The target was a ParB/RepB/Spo0J family partition protein from Rhodobacterales.

Target sequence: MTSMQADFTPTPEVIALDDLTLSALNPRQTHDEASIALLAESLVTCGLMQNLGGYRDAEGRVAIVFGGRRLAALRIAVQQRPDLAQVPVALAPDEDTARLWAQSENIAREALAPVDEIRAYGRMRDAGATVPQIAQAFGSTEAHVYRRLKLADLPGFVLDALAAQKITLGVAACFTVANDLDLAQEAMNRITGQRYACSEHEVRRWLQPEAVGPSDRRVRFVGE

Starting minibinder sequence: MSEEEQDIKAAFIETMMEARERAKKRRKKKGSSGSSAAALLASLSKEELEALAAFLFQMRSSL

Predicted structure:
Amino acid sequence: MTSMQADFTPTPEVIALDDLTLSALNPRQTHDEASIALLAESLVTCGLMQNLGGYRDAEGRVAIVFGGRRLAALRIAVQQRPDLAQVPVALAPDEDTARLWAQSENIAREALAPVDEIRAYGRMRDAGATVPQIAQAFGSTEAHVYRRLKLADLPGFVLDALAAQKITLGVAACFTVANDLDLAQEAMNRITGQRYACSEHEVRRWLQPEAVGPSDRRVRFVGE
Amino acid sequence: MSEEEQDIKAAFIETMMEARERAKKRRKKKGSSGSSAAALLASLSKEELEALAAFLFQMRSSL
């Protein structure tokens, strides 16, 4: 049996933190100090939950190409939790792979338009992923994932309109209040077919015609 | 890897593949108006992206 598996998913090596450097290939060479301190607190509490990626150069030195923020945070966290000084590092087999890893760290977060994030996060949830798992996979925050997931169950025609840039994200979000698919379709037809500017307030009214009428809306209007 | 985790990994890989296709369409349509992340996605072969997406999933989801 060939070892083709090892070429794609290398087994991490454990390397001492003091022997690691940040690679020049890493696109982010500096980090917000407050952000790193928060990450260090998480490492103390939870441990390192994700491998770092590195490259061993011709001189035998290991430089981190993936996970540079975690490297910076580890240098703080190890002061309170010495076991973090032993770092699991996946080593890239060649420089071209290392360069790709360095370029790719934020690719999922940075390449996806909002509608693509909504659909992707929904797909991940439907496959059984938790919010923390989704945030980890995409390099995003749980708060951001929660906000996007609120929109993941929107009807396909709403997400299609968002993708086609026929409505804004704010208008699409109005459709979360809809409980009648026919009314939602009618509202969408009105928004896209008549070519006039619609306020989000008007869209919500169209989606909830059974809501308290104008005479009863004083509750909402005054409810501040 | 559990069957549930395999399903999650597959969903992530599919997402990255779709992002690549959208990035390629936008590059051809407007030239160089996309982001650097979108440009990277569009430059990768399907095989390269599948391997990269599997790597990203593995590196972020387990120790």

All structures were modeled, so every effect on binding is a prediction and not a measurement.

The first design combined F12M, L44Q and L56V. Binder F12, in helix 1, had packed against target A108, M124, A137 and F138, and L56, in helix 3, against target F66; loop residue L44 had no consistent partner. Predicted affinity fell sharply from the starting baseline. No reliable pose emerged, possibly because two hydrophobic contacts were disturbed at once.

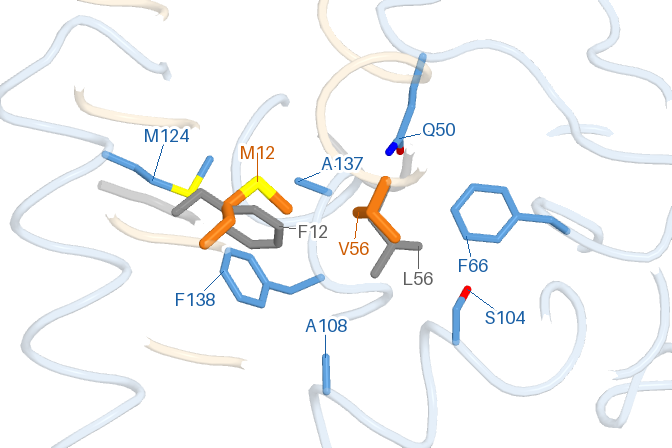
F12M and L56V near target F66, A108, M124 and F138, with old side chains gray, new ones orange and target residues blue. The close-ups each come from a single predicted structure, whose polar contacts are dashed; some don't hold up in repeat predictions, and the text doesn't count them.

F12H alone put histidine into that same nonpolar patch around target M124 and F138. The result was a steep fall in predicted affinity. The binder could not be placed with confidence, suggesting that a smaller, polar ring was a poor substitute for phenylalanine.

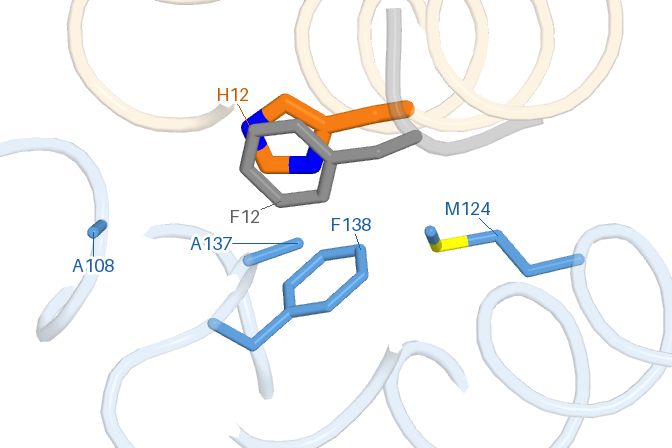
F12H with target A108, M124, A137 and F138.

Next came L40Y, F55M and R60A. Binder L40, in helix 2, had touched target L100, Q103, S104 and I107, and F55 had met target F66 and W101. R60 had hydrogen-bonded to target Q50 and the backbone of E105 and A137. Predicted affinity fell far below the baseline. The pose was uncertain, and the loss could not be assigned to one edit.

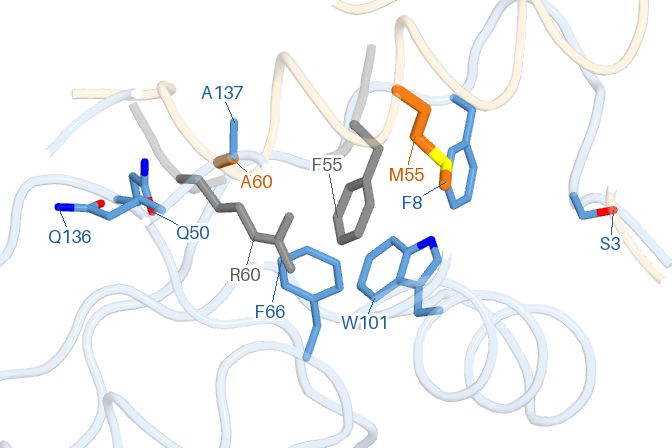
R60A and F55M with target Q50, F66, W101 and A137.

S61P replaced a serine at the end of helix 3 that lacked a stable target contact. Predicted affinity fell. The proline reached target P88, but the binder shifted, and its I8 and F12 lost target M124 and A108, respectively. Proline cannot donate a backbone hydrogen bond and may have distorted the helix end.

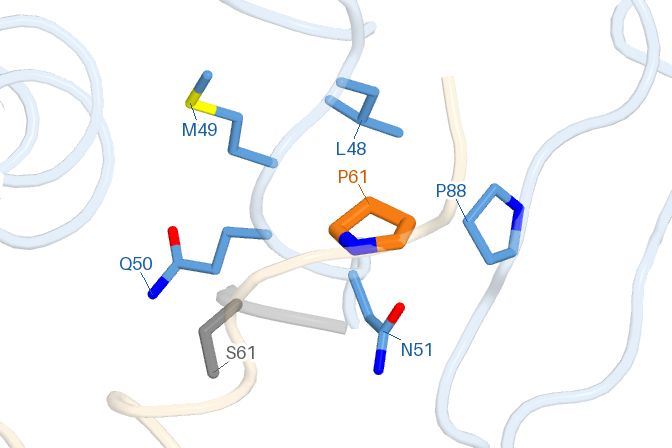
S61P near target Q50 and P88, with the old binder superimposed on the new pose.

L52E introduced a charge in helix 3, where leucine had rested on target L100 and S104. This lowered predicted affinity. Glutamate kept both neighbors and hydrogen-bonded to S104, but that probably did not repay the cost of holding a carboxylate against a leucine.

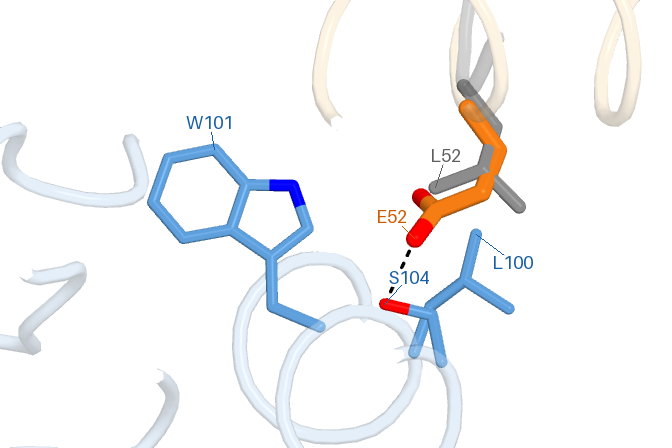
L52E with target L100, W101 and S104.

A37R enlarged a helix 2 residue that had sat against target I107, E110 and A111. Here predicted affinity fell. Arginine formed a salt bridge with target E110 and a hydrogen bond to the Q103 backbone, yet lost A111, and contacts in helices 1 and 3 also dropped away. The long side chain may have upset a close fit.

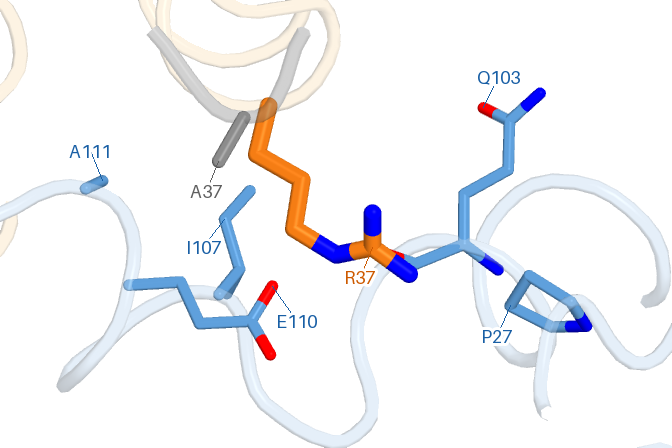
A37R with target Q103, I107, E110 and A111.

E14Q, R22Y and L56F were tried together. In helix 1, E14 had touched target R123 and R22 had formed a salt bridge with target D116, while L56 had contacted target F66. A large fall in predicted affinity followed. With no dependable pose, the lost charges and the added bulk both remained possible causes.

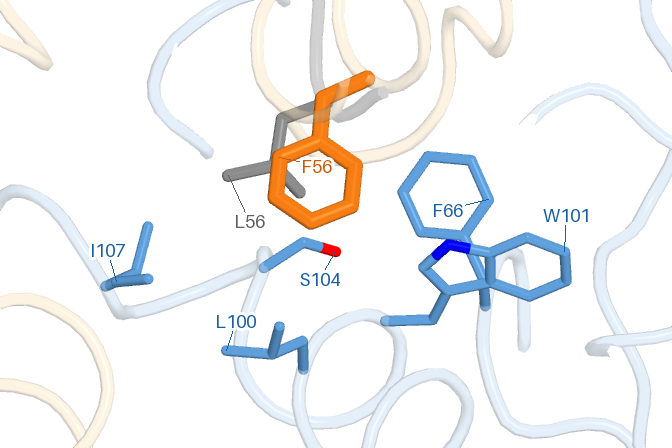
L56F with target F66, W101 and S104.

D7R reversed a charge in helix 1, where aspartate had only grazed target A127. Predicted affinity rose, and this design became the baseline. Arginine also only grazed A127, so the contacts did not explain the gain.

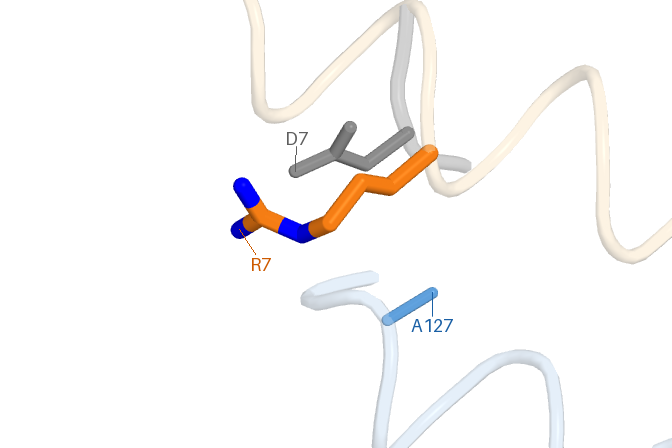
D7R beside target A127.

The next design carried I8G, R22I and A37E. Binder I8 had covered target M124, A127, G128 and A129, R22 had paired with target D116, and A37 had met target I107, E110 and A111. Predicted affinity fell heavily, and no pose was trustworthy. Lost packing, a broken salt bridge or repulsion from target E110 could each have contributed.

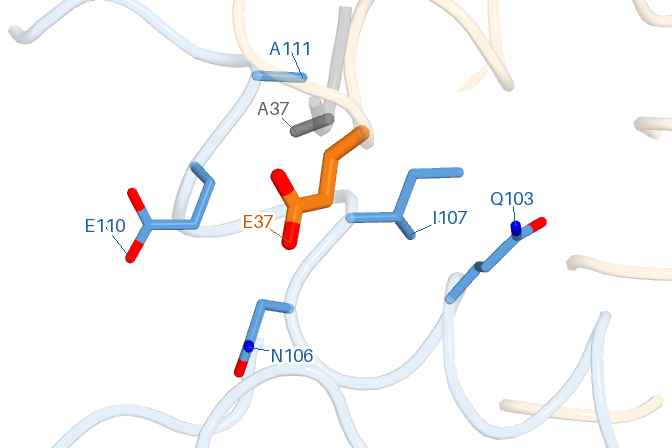
A37E with target I107, E110 and A111.

R26E reversed a helix 1 charge that had no regular target partner. Predicted affinity was essentially unchanged, and the baseline stood. Glutamate likewise stayed clear of the target, probably explaining the tolerance.

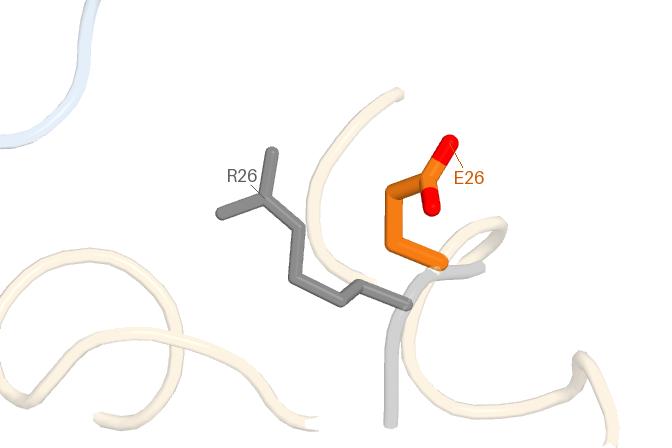
R26E, with no target residue near enough to be shown.

T15G removed a helix 1 side chain that had packed against target L112, A120 and F138 and hydrogen-bonded to target R123. Predicted affinity rose, making this the baseline, with D7R retained. Glycine hardly touched the target, but binder M16 and A19 gained target L112, and A19 also reached D116. Although some contacts elsewhere were lost, removing the threonine may have let this stretch of helix settle closer.

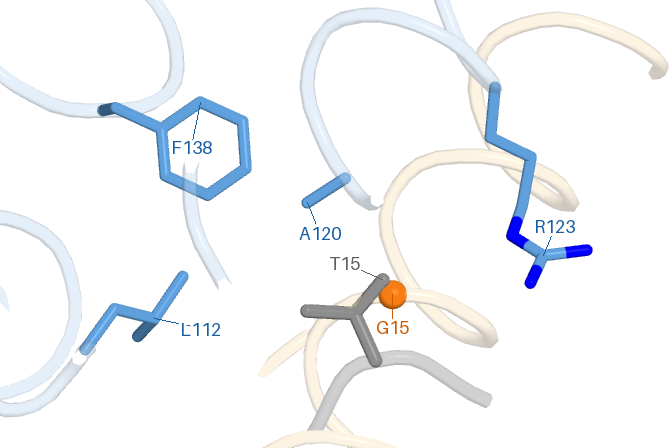
T15G with target L112, A120, R123 and F138.

S35T, Q58R and S61M followed. Binder S35, in a loop, had brushed target E110, Q58 had hydrogen-bonded to target T9, and S61 had brushed target Q50. Predicted affinity held level, and the edits were not kept. Methionine reached target Q133 while the other two positions lost contact, so small effects may have canceled.

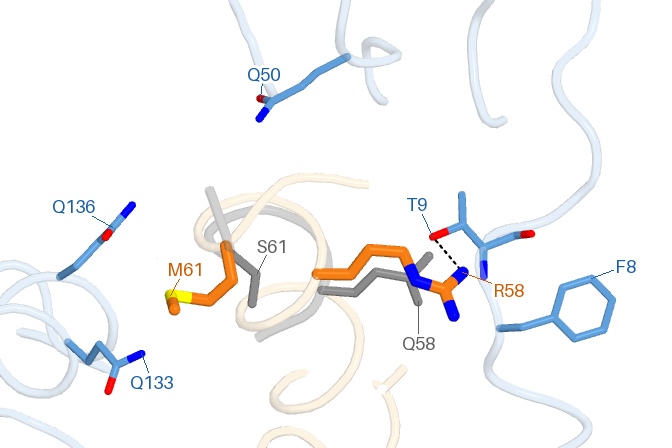
S61M and Q58R with target T9, Q50 and Q133.

Another design joined I8L, L41M and A51E. Binder I8 had lain against target A127, G128 and A129, and L41, in helix 2, against target I107 and A111; A51, in helix 3, had no lasting contact. There was no clear change in predicted affinity, and the baseline remained. Both hydrophobic replacements kept the same partners, as expected of conservative edits, and glutamate found none.

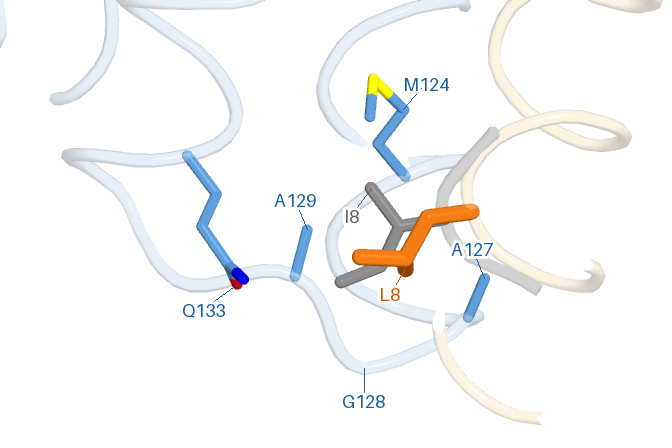
I8L with target A127, G128 and A129.

A51E was then combined with L56I and S62G. Binder A51 had been free of steady contacts, L56 had touched target F66 and S104, and S62 had skimmed target M49 and Q50. Predicted affinity stayed about the same, so none was adopted. Isoleucine preserved both contacts, and the other positions appeared peripheral.

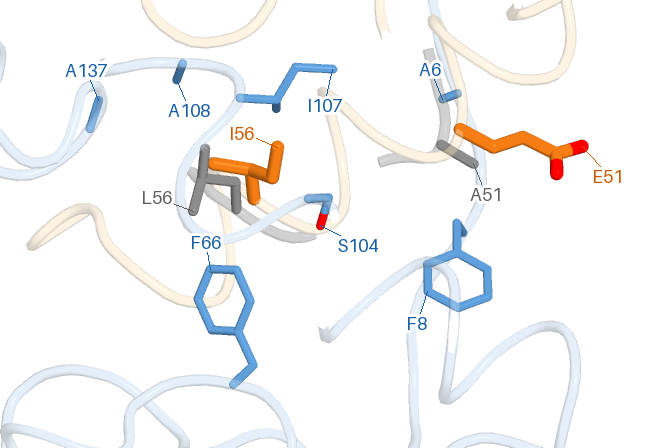
L56I and A51E with target A6, F66 and S104.

L41M and A51E were next paired with L52T. Binder L41 had contacted target I107 and A111, A51 had lacked a partner, and L52 had packed against target L100, W101 and S104. Predicted affinity rose, and all three edits entered the baseline. Methionine kept its partners, E51 reached target F8, and T52 retained only S104, while binder E48 gained target L100 and L56 gained target E105. Small, uncharged threonine may have let helix 3 reseat without the charge penalty suspected for L52E. The other two edits had appeared together without benefit, which pointed toward L52T, but it was never tested alone.

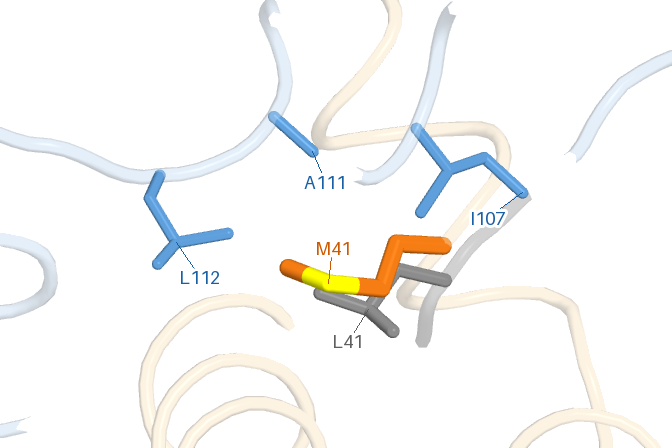
L41M with target I107, A111 and L112.

F55V removed the helix 3 ring that had packed against target F66 and W101. Predicted affinity fell sharply. Valine kept W101 and touched target F8 but lost F66, and binder L44, L56 and M59 each lost a contact. It was probably too short to span the two aromatic partners.

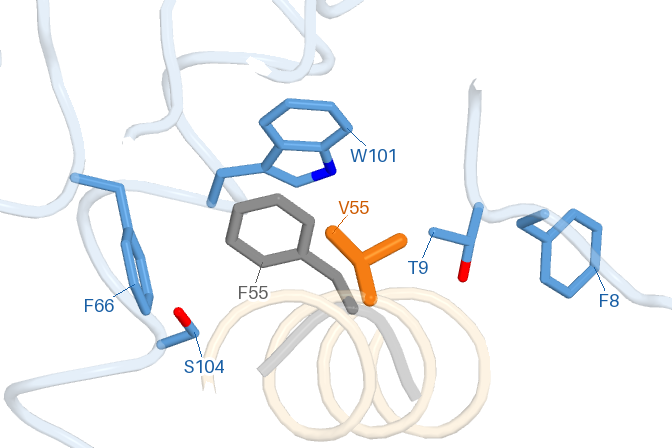
F55V with target F8, F66 and W101.

Q58R alone replaced the glutamine that had hydrogen-bonded to target T9. Predicted affinity barely moved, leaving the baseline in place. Arginine packed against T9 without that bond, suggesting the bond was dispensable.

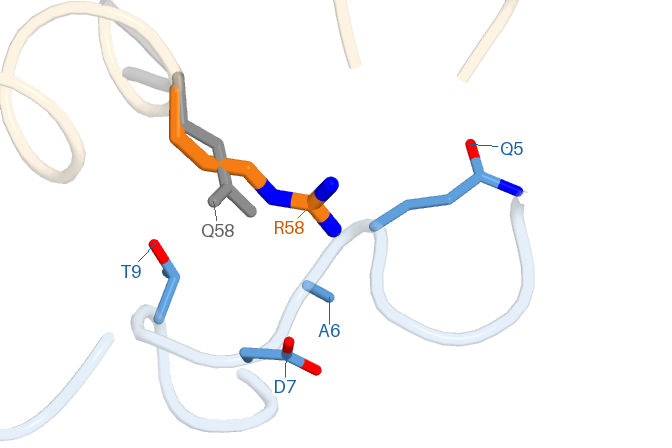
Q58R with target D7 and T9.

I8L alone altered the residue lying against target A127, G128 and A129. Predicted affinity remained steady, and the edit was not retained. Leucine covered the same residues, so branching seemed to matter little.

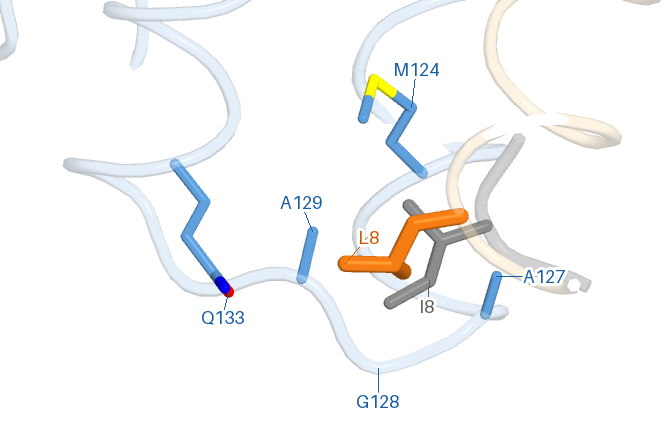
I8L with target M124, A127, G128 and A129.

The best design carried D7R, T15G, L41M, A51E and L52T. Its predicted affinity was far above that of the start, and its interface was modeled with confidence.

Final sequence: MSEEEQRIKAAFIEGMMEARERAKKRRKKKGSSGSSAAALMASLSKEELEETAAFLFQMRSSL

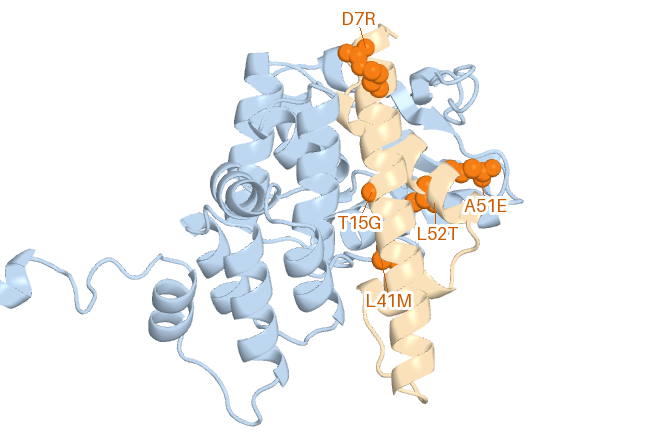
The final complex, with the target pale blue, the binder pale orange and side chains differing from the start as orange spheres.

Overall, the predictions favored two phenylalanines: binder F12 against target M124, A137 and F138, and binder F55 against target F66 and W101. Around them, the models accommodated aliphatic side chains at binder positions 8, 41 and 56. They preferred glycine to threonine at 15, alanine to arginine at 37, arginine to aspartate at 7 and, less certainly, threonine at 52. Salt bridges joined binder E18, R22 and R60 to target R123, D116 and E105, respectively, although none was tested in isolation. Binder positions 26 and 58 tolerated change. The predictions argued against a polar ring at 12, a short side chain at 55, a negative charge at 52 and proline at 61.